# Reading a nanobody interface on a MaoC-like protein

The surface covered by this nanobody combines the target's N-terminal segment, an acidic spot on a helix, and neighbouring strands and loops. The target is a MaoC-like domain-containing protein from Actinomycetes. All structures and outcomes here come from computation, with none measured by experiment.

Target sequence: MPRIFHDLDEIEAALDQEMGPTDWLTVDQPRIDAFADATGDHQWIHVDTARAAAGPYGGTIAHGYLTLSLIPGFGERLFTLAAGSGRVNYGVNRARFPAPVPSGSRVRAVARFVDLRRTPAGAALTVRYTLGIDKGAKPACVAETVTLILPARDTTFPETGRRPT

Starting nanobody, numbered sequentially: QVQLQESGGGLVQPGGSLRLSCAASGDISTIKVMGWYRQSPGKQRELVATIDPEGGTYHVYSVKGRFTISRENAKNAWYLQMNSLKPEDTGVYYCHAVLSFNFDSWGQGTQVTVSS

Backbone model:
Amino acid sequence: MPRIFHDLDEIEAALDQEMGPTDWLTVDQPRIDAFADATGDHQWIHVDTARAAAGPYGGTIAHGYLTLSLIPGFGERLFTLAAGSGRVNYGVNRARFPAPVPSGSRVRAVARFVDLRRTPAGAALTVRYTLGIDKGAKPACVAETVTLILPARDTTFPETGRRPT
Amino acid sequence: QVQLQESGGGLVQPGGSLRLSCAASGDISTIKVMGWYRQSPGKQRELVATIDPEGGTYHVYSVKGRFTISRENAKNAWYLQMNSLKPEDTGVYYCHAVLSFNFDSWGQGTQVTVSS
Repeated sequence: MPRIFHDLDEIEAALDQEMGPTDWLTVDQPRIDAFADATGDHQWIHVDTARAAAGPYGGTIAHGYLTLSLIPGFGERLFTLAAGSGRVNYGVNRARFPAPVPSGSRVRAVARFVDLRRTPAGAALTVRYTLGIDKGAKPACVAETVTLILPARDTTFPETGRRPT
Repeated sequence: QVQLQESGGGLVQPGGSLRLSCAASGDISTIKVMGWYRQSPGKQRELVATIDPEGGTYHVYSVKGRFTISRENAKNAWYLQMNSLKPEDTGVYYCHAVLSFNFDSWGQGTQVTVSS
């Protein structure tokens, strides 16, 4: 299912092509509570079901950052980068949360490679993810991530001790 | 955790052949792509070939037609058959796995020397 990209040329050829969508993932209250516990963000709109039922959203909603944090898992189902000697999650250029995600909603992702910057030291790949909400008009999250694709390493002493010491 | 162990390197004359083997153990289900890299003296490590879970292969231009990557699912092993070897193929060959969440695993390397 995931597309496999073996080198930078294959990645470049796939620029601006949409991948996905993934299957739906349910964002339920236990998941929201676990995220609140992990981050310390227990704002009542996320975790207090009784108070939130009377609140502006008619129930609890997921943290915006929870939706951003789902991206690595969705990425695993969309594509595999096999280019370079390694990959590093460098950062997020921007993230936006256009619509709230009510507890119990389903989300899914699409991804698109939007930029590949080649350098002598390797490459920087920008990926745009859009998380859709089932029956929603606006996405839960739109984010651009940056993955550094590392060149082959020059090493004279492999970690396994292959060279005489 | 995935452990990779190479074997089959050695000294060979130009035009000769070698077959490299790589055995994988540990959390095999995390392996997304298997492959071989090589490192010539004074150069960066470079890709040679890959094989995906569905059996699709990729070979870099400099080895296409001479090298063949293959796998044996029952043994969690894969191979690099190297034919028509040239002095420029000399280097340390590394077994490589791309794992879930952008992690990699590398073997210790095996020396291939093509000497006239």

At the start, the binder's CDR1 pairs Lys32 with target Glu76 and rests Val33 against target Ile4 and Ala82. CDR2 meets target Ile4, His6 and Asp7, while CDR3 spans target Pro72, Glu76, Ala82, Arg87 and Asn89. Each round applies substitutions to the binder that is best so far, called the template.

## Round 1: Val98Asp/Ser100Asn

Val98Asp/Ser100Asn is worth a look, because it is predicted to impair binding severely. In CDR3, Val98 lies against target Ala82 and Arg87, while Ser100 only grazes target Glu76. The variant cannot be placed reliably, so its contacts are unknown. Burying a charge in place of valine may be costly, even near an arginine.

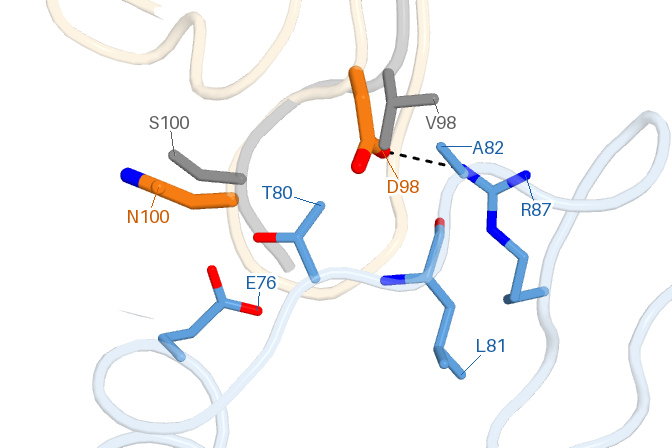
Val98Asp/Ser100Asn near target Glu76, Ala82 and Arg87, with old side chains gray, new ones orange and target residues blue. Each close-up shows one of several predicted models, with close polar atoms joined by dashes; a bond that most other predictions lack is treated as absent in the text.

## Round 2: Val98Leu/Phe101Tyr/Asp104Gln

When Val98Leu/Phe101Tyr/Asp104Gln is introduced, the predicted complex is weaker. In the template, Phe101 contacts target Pro72 and Glu76, and Asp104 forms a salt bridge with target Arg87. The substitutions remove that charge and enlarge two contacting side chains, but without a dependable model the cause stays open.

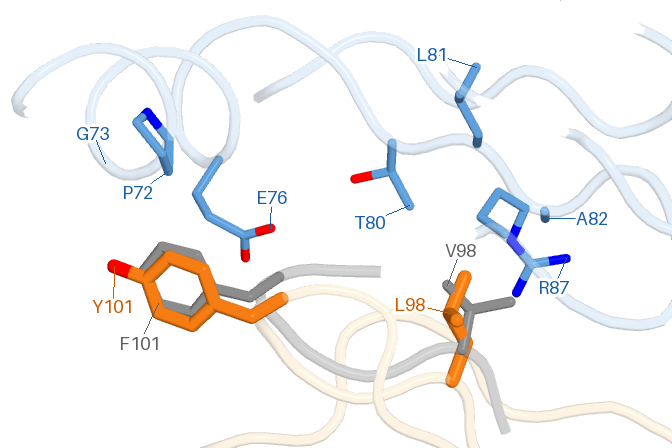
Phe101Tyr and Val98Leu near target Pro72, Glu76, Ala82 and Arg87.

## Round 3: Tyr58Arg/Ser100Gln/Asp104Thr

For Tyr58Arg/Ser100Gln/Asp104Thr, the predicted binding outlook is positive. Tyr58 in CDR2 touches target His6 and hydrogen-bonds to Asp7; arginine keeps the His6 contact and forms salt bridges with Asp7 and Glu10. Gln100 reaches target Glu76, and Thr104 trades the Arg87 salt bridge for a hydrogen bond.

The binder also shifts, bringing its Asp52 against target His6 and its Pro53 against Ile4, while its Thr50 slips away from His6. Charge pairing plausibly helps, though the three effects cannot be separated. This variant becomes the template.

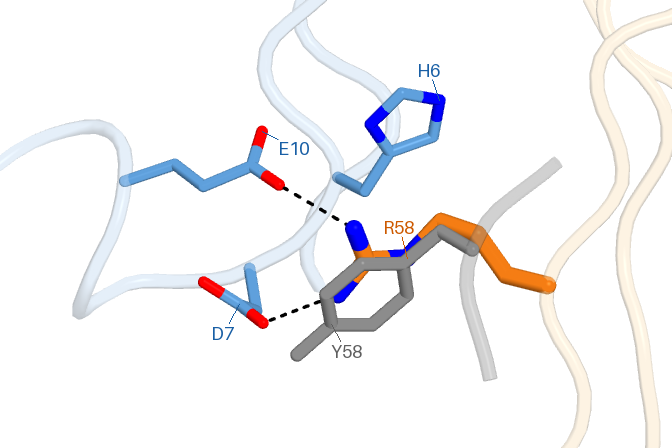
Tyr58Arg beside target His6, Asp7 and Glu10.

## Round 4: Val33Leu/Thr50Ser/Asp52Trp

The computed binding call for Val33Leu/Thr50Ser/Asp52Trp is a large loss. Template residues Val33 and Asp52 both contact target Ile4, and Asp52 hydrogen-bonds to His6, which Thr50 hardly reaches. No trustworthy arrangement emerges for the variant. Leucine and tryptophan may crowd this patch, and tryptophan gives up the carboxylate.

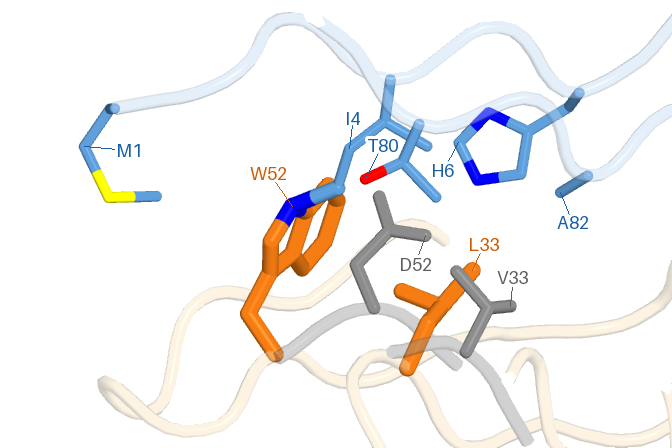
Asp52Trp and Val33Leu near target Ile4, His6 and Ala82.

## Round 5: Glu54Arg/Phe101Met/Asn102Asp

Glu54Arg/Phe101Met/Asn102Asp yields a binder predicted to grip the target far less firmly than the template does. Glu54 only brushes target Met1, but Phe101 covers Pro72 and Glu76, and Asn102 touches Arg87 and hydrogen-bonds to Asn89. The variant's placement is uncertain. Losing the aromatic ring or the amide could each matter.

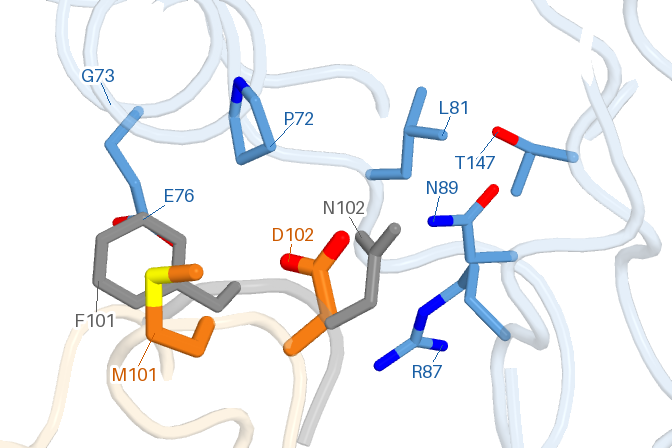
Phe101Met and Asn102Asp near target Pro72, Glu76, Arg87 and Asn89.

## Round 6: Lys32Arg/Asp52Ala/Arg58Lys

Lys32Arg/Asp52Ala/Arg58Lys merits attention because it sharply impairs predicted binding. Arg32 keeps the salt bridge to target Glu76 but loses lysine's contact with Thr80, and Lys58 still pairs with target Asp7 and Glu10. Ala52 loses target His6 and scarcely reaches Ile4. The binder shifts, and its Pro53 leaves Ile4 too. Preserved salt bridges appear insufficient when the surrounding fit loosens.

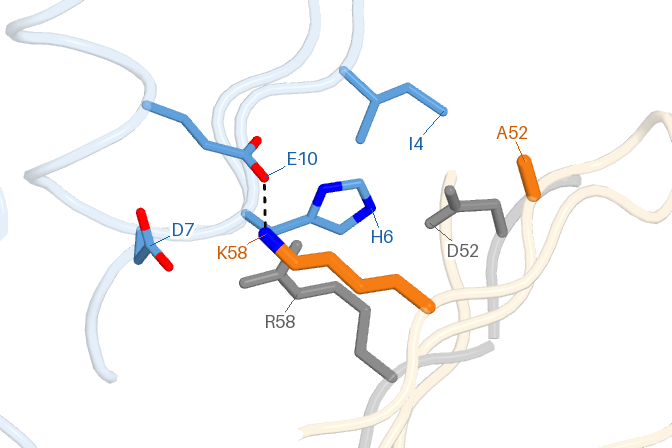
Arg58Lys and Asp52Ala near target Ile4, His6, Asp7 and Glu10.

## Round 7: Thr50Leu

With Thr50Leu introduced, the modelled complex is tighter. Threonine at this CDR2 position hardly meets target His6, whereas leucine sits against it, probably filling a gap with nonpolar surface. Elsewhere, the backbone of binder Phe101 gains a hydrogen bond to target Asn89, and binder His96 exchanges a hydrogen bond to target Ser85 for packing. Leu50 joins the template.

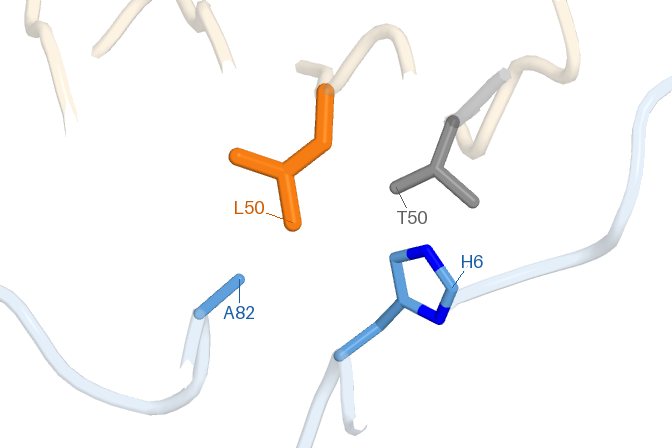
Thr50Leu near target His6 and Ala82.

## Round 8: Asn102Tyr

Asn102Tyr has a negative outlook for predicted binding. Tyrosine touches target Arg87, Asn89 and Thr147 and hydrogen-bonds to Thr147. However, the asparagine's hydrogen bond to Asn89 disappears, as do the Phe101 backbone bond to that residue and the Gln100 contact with target Glu76. The larger ring seems to gain its contacts at the expense of the loop's fit.

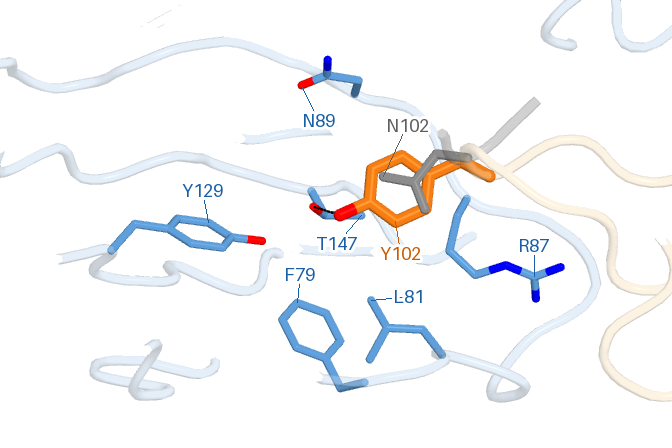
Asn102Tyr near target Arg87, Asn89 and Thr147.

## Round 9: Arg58Lys/Val98Gly/Phe103Tyr

For Arg58Lys/Val98Gly/Phe103Tyr, the predicted call is a large loss. Lys58 pairs with target Asp7 in place of Glu10 and leaves His6. Gly98 loses target Ala82 and nearly loses Arg87, while Tyr103 finds no lasting partner where phenylalanine skimmed Arg87. The binder shifts, and its Thr104 loses the bond to Arg87. Both CDR2 and CDR3 loosen, so no single substitution can be blamed.

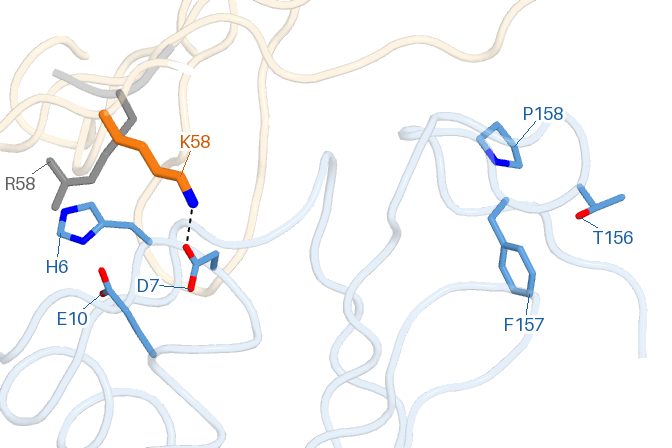
Arg58Lys with target His6, Asp7 and Glu10.

## Round 10: Leu50Ile/Asp52Ala

Leu50Ile/Asp52Ala gives a binder expected to hold the target much less firmly than the template. Isoleucine still contacts target His6, but alanine again gives up the His6 hydrogen bond and most contact with Ile4. As the binder shifts, its Pro53 leaves Ile4 and its Tyr37 and His96 lose packing against target Ser85. The echo of round 6 implicates Asp52Ala, although it is never tested alone.

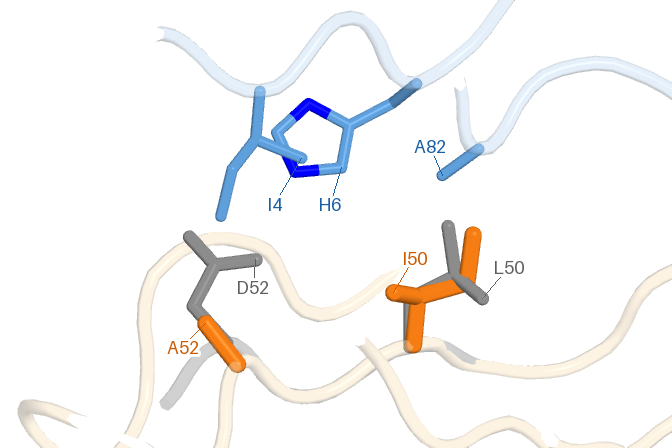
Leu50Ile/Asp52Ala near target Ile4, His6 and Ala82, with the old binder overlaid on the new pose.

## Round 11: Gln100Ala

Gln100Ala is worth a look, because it leaves predicted binding about the same. Alanine retains only a trace of glutamine's contact with target Glu76, and a shift separates binder Tyr37 from target Ala152. Neither contact appears to contribute much. The template keeps Gln100.

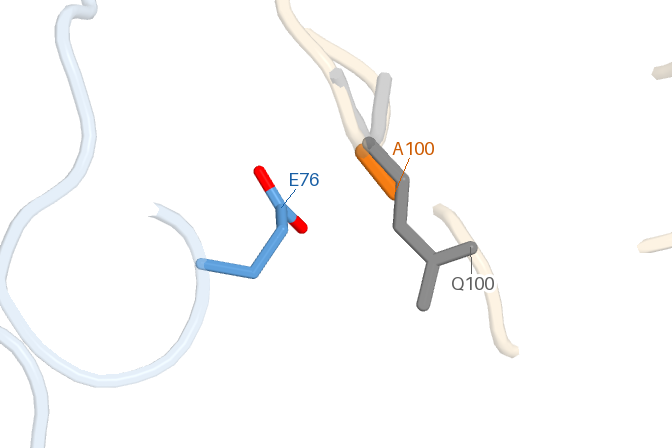
Gln100Ala beside target Glu76.

## Round 12: Arg58Val

When Arg58Val is introduced, the predicted complex is much weaker. Valine still touches target His6 but cannot form the salt bridge to Glu10, and binder Tyr37 loses packing against target Ser85. This single substitution suggests that position 58 needs arginine's reach and charge as well as contact with His6.

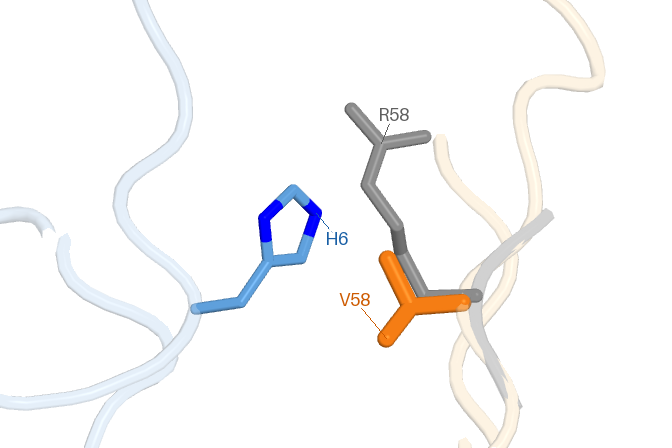
Arg58Val beside target His6, with the old binder overlaid on the new pose.

## Round 13: Phe103Gly/Ser105Asp

The computed binding outlook for Phe103Gly/Ser105Asp is positive. Phe103 only skims target Arg87, whereas Gly103 hydrogen-bonds to it through the backbone, perhaps because glycine lets CDR3 bend more freely. Position 105 has no persistent target contact before or after, though an indirect effect remains possible. The gain comes despite losing the Gln100 contact with target Glu76 and the Phe101 backbone bond to target Asn89. Both substitutions enter the template.

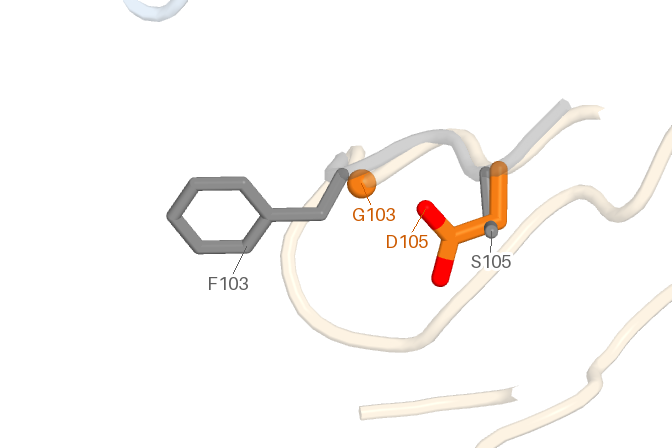
Phe103Gly/Ser105Asp, with no target residue close enough to be drawn.

## Round 14: Val98Trp

The modelled binding call for Val98Trp is a large loss. Valine fits against target Ala82 and Arg87, while the tryptophan variant has no credible placement. The indole is probably too bulky. Together with the aspartate, leucine and glycine variants, this suggests a site selective for both shape and nonpolar character.

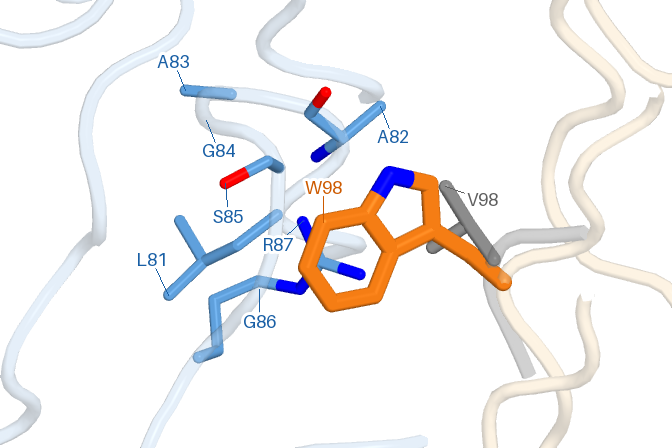
Val98Trp near target Ala82, Ser85 and Arg87, with the variant overlaid on the earlier design's pose.

## Round 15: Arg58Tyr/Val98Pro

Arg58Tyr/Val98Pro yields a binder whose predicted grip is far weaker than the template's. Arg58 hydrogen-bonds to target His6 and pairs with Glu10, and restoring tyrosine removes that charge. Proline may distort the backbone where Val98 meets target Ala82 and Arg87. Both explanations are tentative, since the variant cannot be positioned reliably.

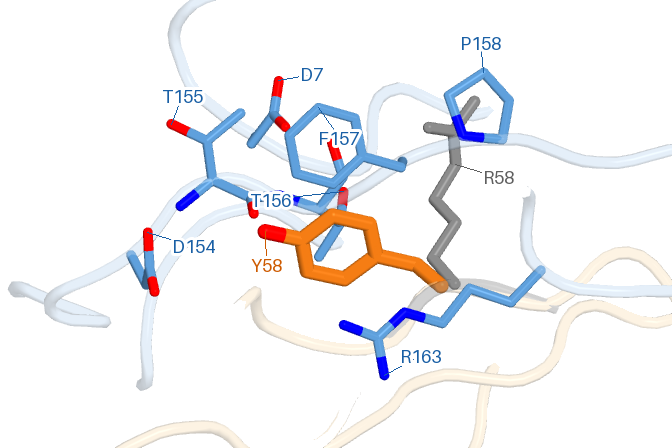
Arg58Tyr near target Asp7, Phe157 and Arg163, with the variant overlaid on the earlier design's pose.

## Round 16: Glu54Gln

Glu54Gln is of interest because it hardly moves predicted binding. Both side chains rest against target Met1, so the negative charge seems unnecessary for this CDR2 contact. The template keeps Glu54.

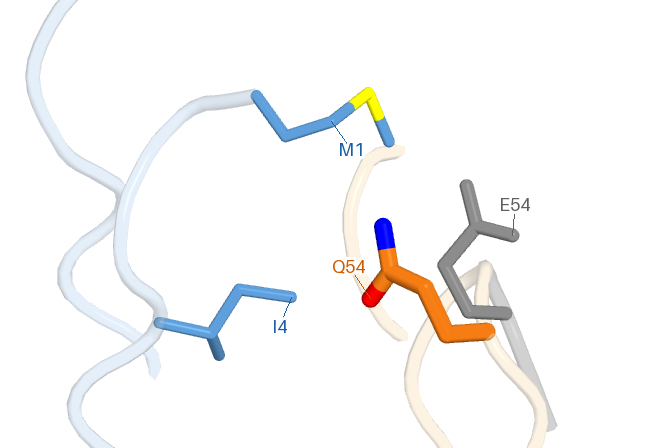
Glu54Gln near target Met1 and Ile4, with the old binder overlaid on the new pose.

## What this target wants from a binder

The best design is the round 13 template, carrying Thr50Leu/Tyr58Arg/Ser100Gln/Phe103Gly/Asp104Thr/Ser105Asp. Its interface is modelled with confidence, and its predicted binding is far better than the starting nanobody's.

Final sequence: QVQLQESGGGLVQPGGSLRLSCAASGDISTIKVMGWYRQSPGKQRELVALIDPEGGTRHVYSVKGRFTISRENAKNAWYLQMNSLKPEDTGVYYCHAVLQFNGTDWGQGTQVTVSS

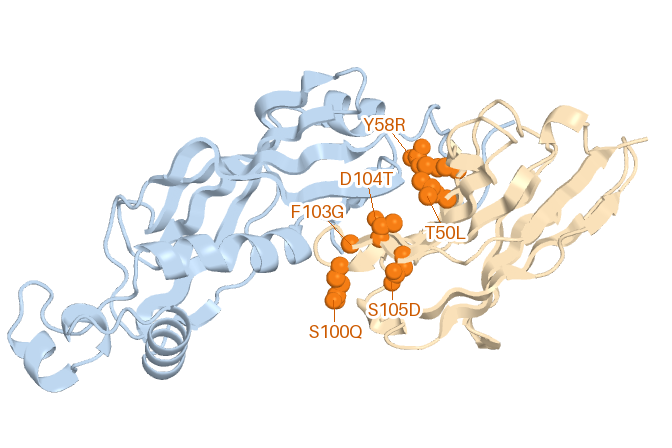
The whole final complex, with the target pale blue, the binder pale orange and side chains that differ from the start as orange spheres.

Around target Ile4, His6 and Glu10, the predictions favor a nonpolar Leu50, a hydrogen-bonding Asp52 and a long, positive Arg58. Between target Ala82 and Arg87 they favor the compact Val98. Arg87 is also met by the Gly103 backbone and the small, polar Thr104, while the Asn102 amide suits target Asn89.

The favored design also keeps Lys32 and the aromatic Phe101 at target Glu76, Val33 at Ile4 and Ala82, and framework Tyr37 and Trp106 at Ser85, although none is tested alone. Binder positions 54 and 100 tolerate glutamine and alanine, respectively.

The predictions argue against bulky rings at binder positions 98 and 102, against losing the charge at 58 and, less directly, against trimming Asp52 to alanine.